# Shaping a minibinder for integration host factor

The target, integration host factor from Actinomycetota (possibly one domain of it): MSTPSLTELRDDIARLCDDVSSGRVAIQAVFDAVDDESAPLCNNYVYVVKLIERLPNVGKVKARRILSDMSLTERSHLSDLTPEQRSLIIEQVTRS

The starting minibinder, 88 residues long: NNSAGESISEEEIAEYFRELERRLRAVIKAHERLRRGEAGAEEFLRELEAAIRLAVELWDRLDRAGRLARYMERILEIVLYADNLWDA

Folding the sequences together gives this model.
């Protein structure tokens, strides 16, 4: 398996974020794939805040509040989250 | 001694990272000026492009030298931070 280019990784991250914000990919599916060895490499590096801030019931302010309440930051990666943190975030972003 | 385009010294790698950090600071400064209305988006995008180009160059050299795995996360941290400033 060859190492991707930096350009490819940047493009993959942008596409992932667009797919989640548009609803083409469910945020739950992205979070569930973190433990999957077959998941795309870009999933290790995407910022959690960028995945959730464009969700309809979230927005930029709530996204940052959710993360700060867990002592996370705008630079926390999806792969840095514990399973418990991932579950809590999913609860927050999927409730009305 | 010899120096081929396919090898890269630890000192040269350190110089790349120092320059990348300088480029990141320039991107941050351009972003702040853009947010304050003191500059246009063109300046920010120009600085961002410069930082990305340098990062791509280092990435490719490290990959050809078989050393990318050790530095990959450091490069990504700089690049992704800079990329995500655009959305503010």
């Amino acid at each position: 398996m060859s190492t991707p280019s930096l350009t490819e990784l940047r493009d993959d991250i942008a596409r992932l974020c667009d797919d989640v914000s548009s609803g083409r990919v469910a945020i739950q599916a992205v979070f569930d794939a973190v433990d999957d060895e077959s998941a795309p490499l870009c999933n290790n590096y995407v910022y959690v805040v960028k995945l959730i801030e464009r969700l309809p019931n979230v927005g930029k302010v709530k996204a940052r509040r959710i993360l700060s309440d867990m002592s996370l930051t705008e630079r926390s990666h999806l792969s840095d989250l514990t399973p418990e943190q991932r579950s809590l975030i999913i609860e927050q972003v999927t409730r009305s | 001694n010899n120096s081929a385009g396919e090898s890269i010294s630890e000192e040269e790698i350190a110089e790349y990272f120092r320059e990348l950090e300088r480029r990141l600071r320039a991107v941050i400064k351009a972003h702040e000026r853009l947010r304050r209305g003191e500059a246009g988006a063109e300046e920010f995008l120009r600085e961002l492009e410069a930082a990305i180009r340098l990062a791509v160059e280092l990435w490719d050299r490290l990959d050809r030298a078989g050393r990318l795995a050790r530095y990959m996360e450091r490069i990504l941290e700089i690049v992704l931070y800079a990329d995500n400033l655009w959305d503010a």

The target site includes a largely hydrophobic surface around L6, L9, I13, Y45 and Y47, along with charged R10, K50, R64, E74 and R75. The binder meets it with helices 2 and 3. All structures and binding effects here are computed predictions, not experimental findings.

Each round mutates the baseline, the best design so far. Mutations lie in binder helix 3 unless otherwise noted.

## Round 1

Would I regret ordering M72→H with E77→L? Probably; predicted binding gets worse, so the baseline stays.

Binder H72 hydrogen-bonds to target Y45, where methionine made a nonpolar contact, and binder L77 rests against target H77. Meanwhile, binder V79 loses target L6, and binder Y81 loses its backbone hydrogen bond to target Y47. These losses may outweigh the gains.

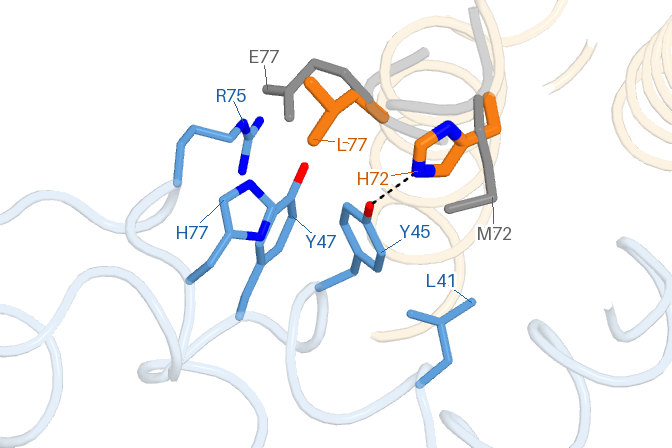
E77→L and M72→H near target Y45, Y47 and H77, with old side chains gray, new ones orange and target residues blue. Each close-up shows one of several predicted models, with close polar atoms joined by dashes; the text counts only contacts that most of the models share.

## Round 2

What would you expect from L48→H and V56→T in helix 2, plus M72→I and Y81→H? Probably stronger binding, and this becomes the baseline.

Binder I72 keeps a hydrophobic contact with target Y45, and binder H48 newly grazes target R10. Yet binder T56 only brushes target L6, and binder H81 gives up the tyrosine's hold on target Y47 and R75. The contacts do not explain the gain.

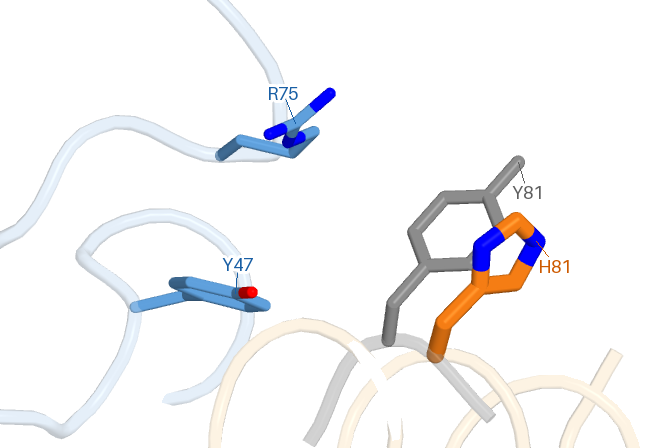
Y81→H beside target Y47 and R75.

## Round 3

Should I expect L80→Q with N84→K to boost binding? No, expect a large decline; both are discarded.

Binder Q80 hydrogen-bonds to target H77 and the Y45 backbone but loses leucine's contact with target I13. Binder K84 forms a salt bridge with target E74 while sitting near positive K50 and R64. Charge repulsion and lost hydrophobic contact are both plausible costs.

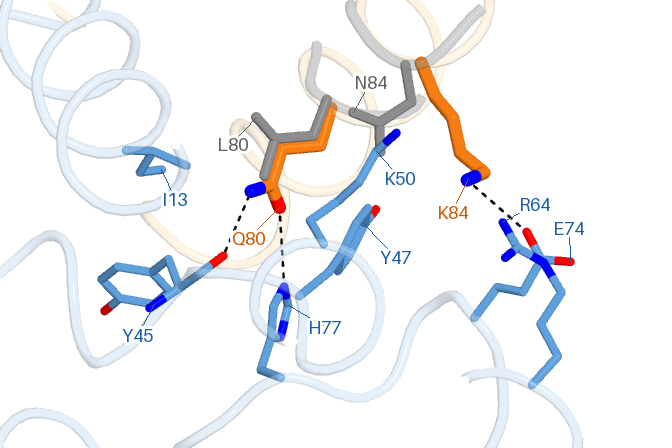
L80→Q and N84→K among target I13, Y45, K50, R64 and E74.

## Round 4

Do E73→P, L80→A and N84→Y compromise recognition of the target? Yes, predicted recognition is far worse, and the baseline holds.

Binder Y84 spreads across target Y47, K50, E74 and R75, hydrogen-bonding to E74. However, the small A80 cannot reach target I13. Binder P73 trades target H77 for Y45, while binder I72 leaves Y45 and joins binder L76 against target L41. This rearrangement may fit less well.

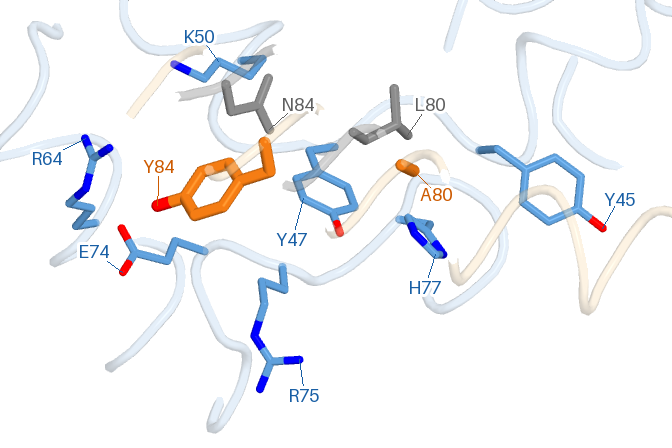
N84→Y and L80→A near target Y45, Y47, K50 and E74.

## Round 5

Would I regret ordering S7→T, in a loop, with E73→P and L80→G? Probably; modelled binding gets much worse, so none is kept.

Binder position 7 stays clear of the target, and P73 just skims target Y45. Binder G80 loses target I13 and scarcely meets Y47. Glycine also tends to destabilize helices, which may outweigh the new backbone hydrogen bonds to target Y47.

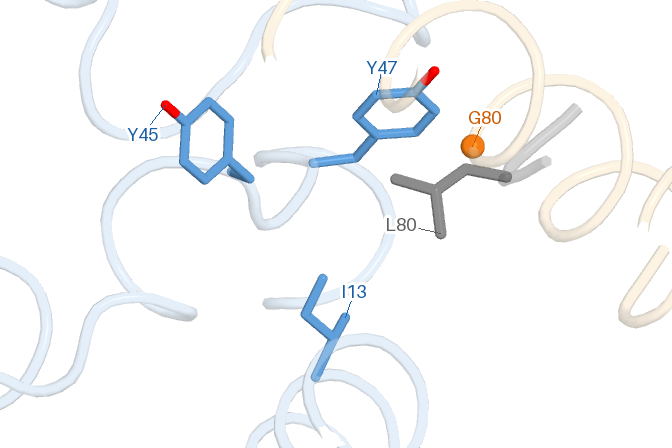
L80→G facing target I13, Y45 and Y47.

## Round 6

What would you expect from I52→L in helix 2, with E77→R and N84→L? Probably much weaker binding, leaving the baseline in place.

Binder L52 still leans on target R10, and binder L84 shifts from target K50 to Y47. The charge reversal at binder 77 swaps a salt bridge with target R75 for one with target D80. Binder E73 now lies near that same aspartate, a possible source of repulsion.

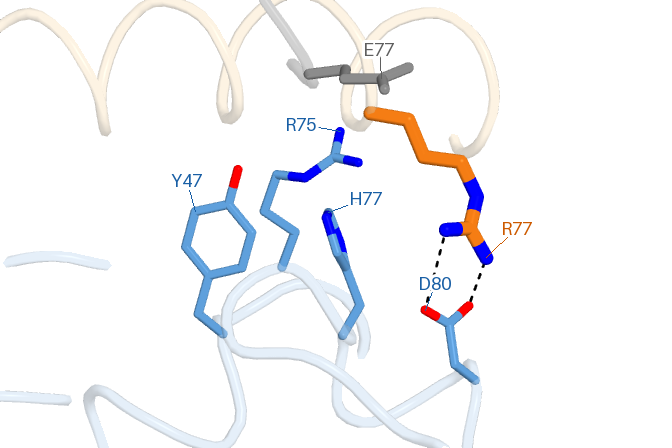
E77→R near target R75 and D80.

## Round 7

Should I expect E73→P, L76→M, L80→A and N84→Y to boost binding? Yes, a boost is predicted, and all four enter the baseline.

Binder Y84 lies against target Y47 and K50 and hydrogen-bonds to R64 and E74, while binder H81 engages target Y47 and R75. Binder A80 touches target Y47, and P73 brushes Y45.

Only L76→M separates this design from round 4, so methionine makes the difference in this setting. It meets target L9 and Y45 just as leucine does, but its flexible chain may let the helix seat better.

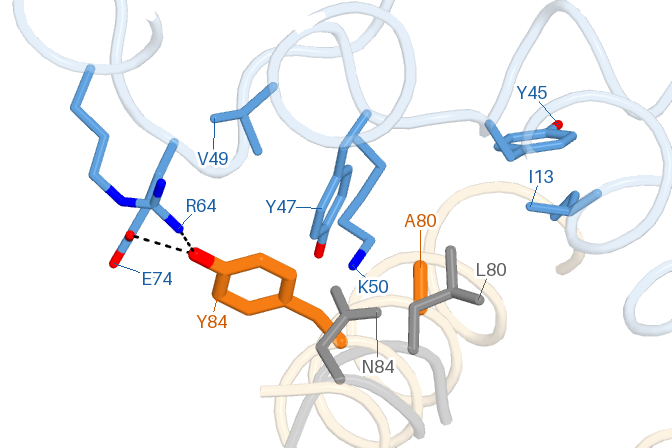
N84→Y and L80→A near target Y47, K50, R64 and E74.

## Round 8

Do M76→I and A80→W compromise recognition? Yes, severely in the prediction, so neither is kept.

Binder I76 retains target L9 and Y45. Binder W80 reaches beyond target Y47 to L6, L9, R10, I13 and the Y45 backbone, but binder V79 loses target L6. The bulky ring may crowd the interface, or branched isoleucine may fit poorly.

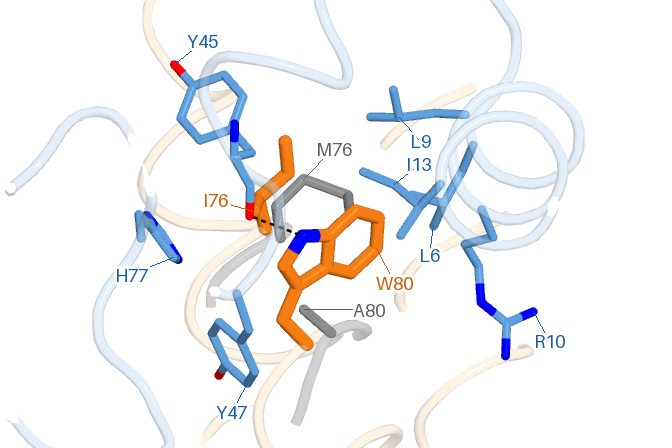
A80→W and M76→I against target L6, L9, I13 and Y45.

## Round 9

Would I regret ordering A4→P in a loop, T56→N in helix 2, M76→L and A80→L? Probably; computed binding gets worse, and the baseline stays.

Binder P4 makes no lasting contact, N56 settles against target L6, and L80 adds target I13 and Y45. These gains do not explain the decline. Binder L76 keeps the same partners, though losing methionine may hurt, as rounds 4 and 7 suggest.

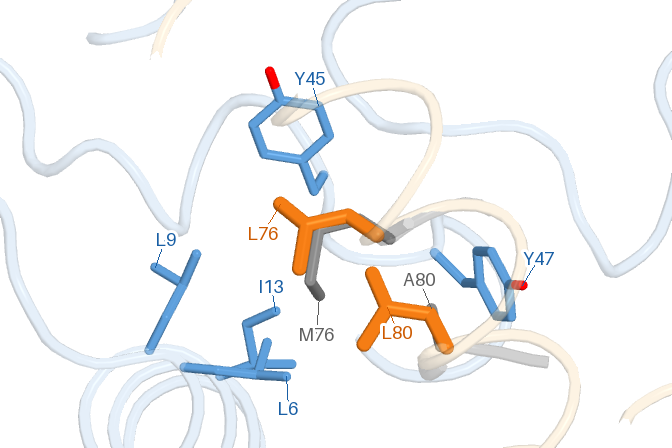
M76→L and A80→L near target L9, I13, Y45 and Y47.

## Round 10

What would you expect from W59→K in helix 2, with H81→K? Probably far weaker binding, and both are dropped.

The variant cannot be placed reliably on the target. In the baseline, binder W59 covers target S5, L6 and L9 and hydrogen-bonds to the P4 backbone, a role lysine would struggle to fill. Binder K81 could also repel target R75, which the histidine touches.

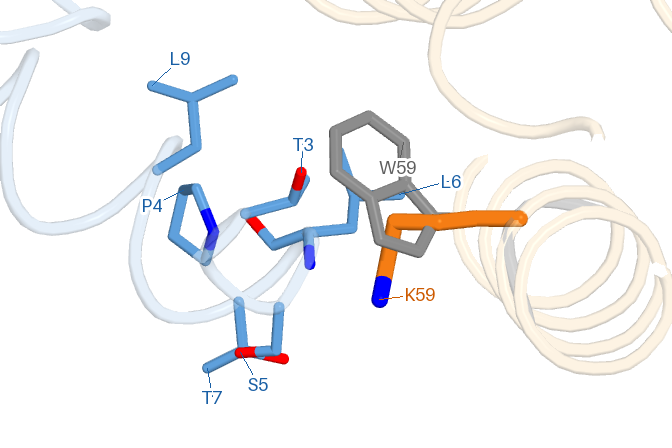
W59→K near target P4, S5, L6 and L9, with the variant laid onto the earlier design's pose.

## Round 11

Should I expect A82→M with W86→A to boost binding? Yes, a boost is likely, making this the baseline.

Neither position contacts the target consistently, before or after. Nearby, binder D87 gains a salt bridge with target K50, so the effect may be indirect, through how the helix end sits.

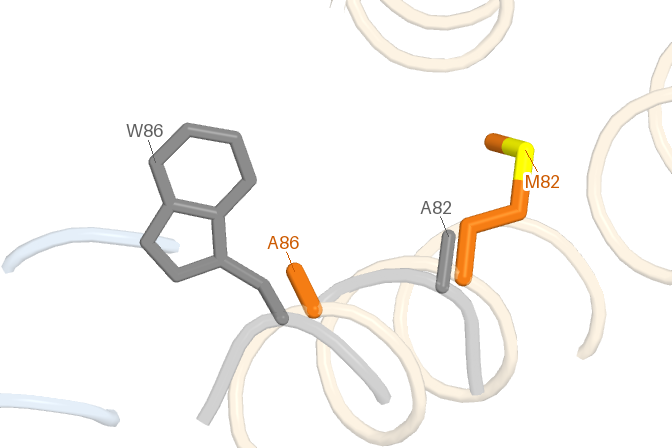
A82→M and W86→A, with no target residue close enough to draw.

## Round 12

Do L68→E, I72→A, E77→M and Y84→Q compromise recognition? Yes, modelled recognition falls sharply, and the baseline stands.

Binder E68 still meets target T3, and M77 still grazes target Y47. Binder A72 nearly loses target Y45, although P73 moves against it. Of tyrosine's partners, binder Q84 keeps only target Y47, and binder W59 loses target S5. Thinner contact at both ends of the site probably contributes.

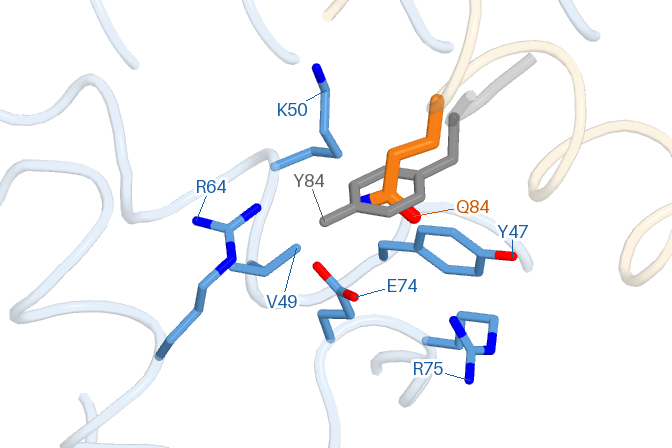
Y84→Q near target Y47, K50, R64 and E74.

## Round 13

Would I regret ordering A14→R in helix 1, A80→M, and A88→Q at the tail? No, predicted binding improves, and all three join the baseline.

Binder M80 reaches target I13, Y45 and Y47, whereas alanine met only Y47. Binder R14 stays off the target, and Q88 brushes target R64. Flexible hydrophobic filling is a plausible explanation, though methionine is not tested alone.

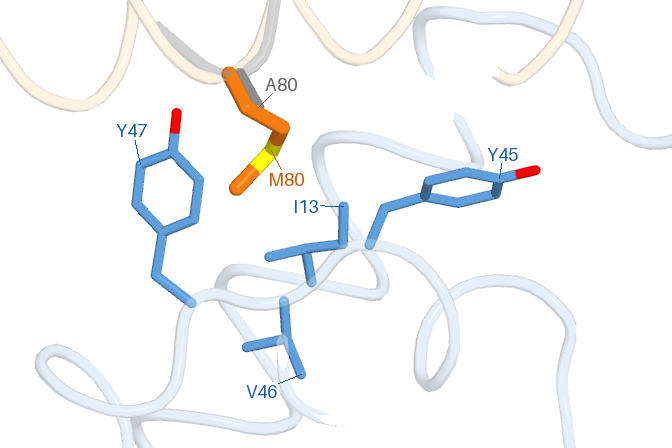
A80→M among target I13, Y45 and Y47.

## Round 14

What would you expect from V79→P, D83→F, Y84→Q and D87→N? Probably much weaker binding, so the baseline is retained.

No dependable complex emerges. The mutations remove the binder acids that pair with target R10 and K50, along with the tyrosine ring. Proline may also distort the helix where binder V79 meets target L6 and R10.

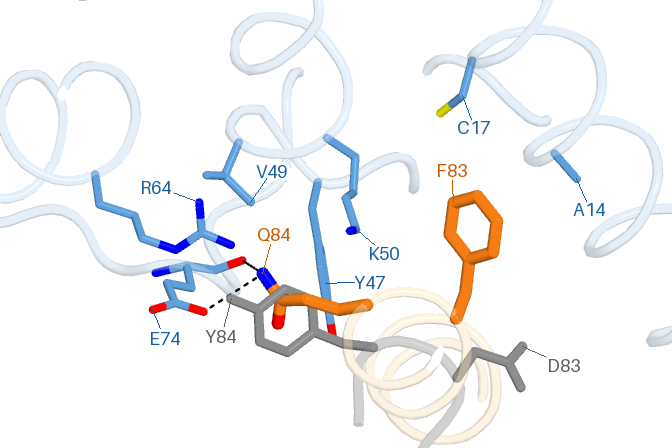
Y84→Q and D83→F near target Y47, K50, R64 and E74.

## Round 15

Should I expect M80→A with Y84→L to boost binding? No, expect a decline; neither carries forward.

Binder A80 loses target I13 and Y45. Binder L84 still touches target Y47, K50 and E74, but has no hydroxyl to hydrogen-bond with R64 and E74. Either loss could matter.

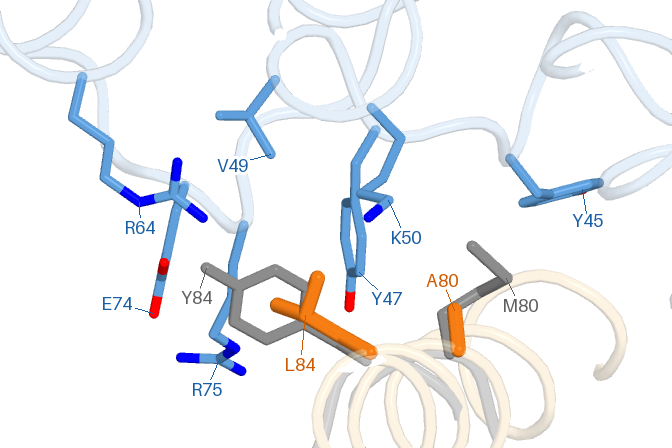
Y84→L and M80→A near target Y45, Y47, R64 and E74.

## Round 16

Do P73→A, V79→R, M80→E and Y84→I compromise recognition? Yes, predicted recognition is far poorer, and all are set aside.

The binder's placement becomes uncertain. In the baseline arrangement, binder R79 would face target L6 and positive R10, and binder E80 would put a charge against target I13 and Y45. Binder I84 could not make tyrosine's hydrogen bonds.

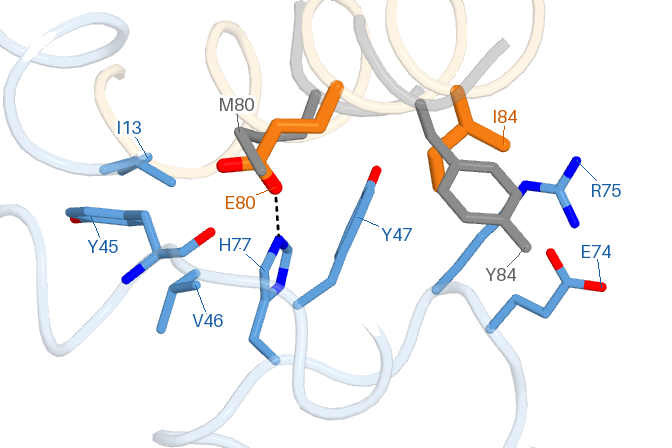
M80→E and Y84→I near target I13, Y45, Y47 and E74.

## Round 17

Would I regret ordering P73→F with H81→D? Probably; computed binding gets much worse, and the baseline is unchanged.

Binder F73 presses against target Y45 and H77, and binder D81 forms a salt bridge with target R75 and a hydrogen bond to Y47. But binder M80 loses target Y45, and binder Y84 loses its close fit with target Y47 and E74. The new contacts seem to displace more useful ones.

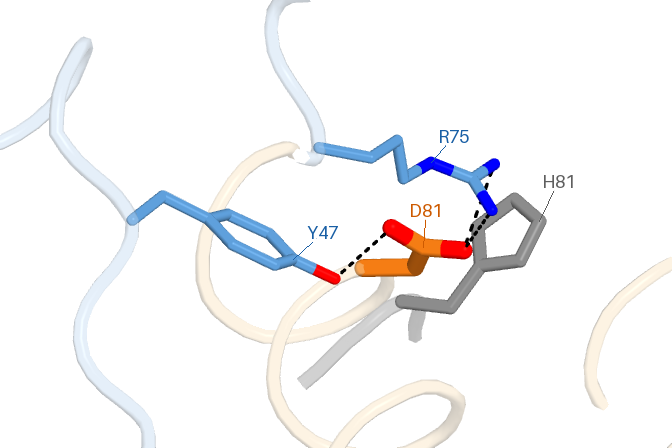
H81→D beside target Y47 and R75.

## What the target wants

The best design comes from round 13 and is predicted to bind far better than the start, with a confidently modelled interface.

Its sequence: NNSAGESISEEEIREYFRELERRLRAVIKAHERLRRGEAGAEEFLREHEAAIRLATELWDRLDRAGRLARYIPRIMEIVMHMDYLADQ

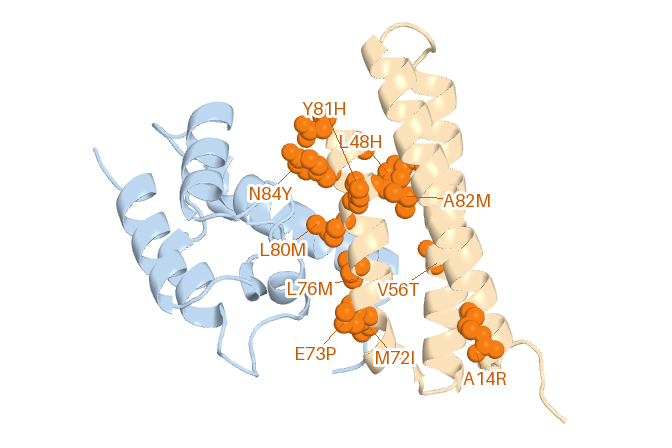
The final complex, with the target pale blue, the binder pale orange and side chains that differ from the start as orange spheres.

The predictions favor a hydrophobic center. Binder W59 covers target P4 through L6 and L9, flanked by binder L68 on target T3 and binder V79 on target L6 and R10. Binder I72, M76 and M80 surround target Y45, with M76 also reaching L9 and M80 reaching I13 and Y47. Methionine at 76 has the most direct support; other preferences are inferred from combined mutations.

Around that center, the models favor complementary polar groups. Binder D83 pairs with target R10, which binder I52 also touches, and binder D87 pairs with target K50. Binder H81 holds target Y47 and R75. Position 84 appears to suit tyrosine, whose ring lies against target Y47 and K50 while its hydroxyl can bond to R64 and E74.

The predictions discourage glycine, tryptophan or polar side chains at binder 80, proline at 79, and positive charges at 59, 79, 81 or 84. Extra contacts alone are a poor guide, since several variants gain them while disturbing their neighbors and are predicted to bind worse.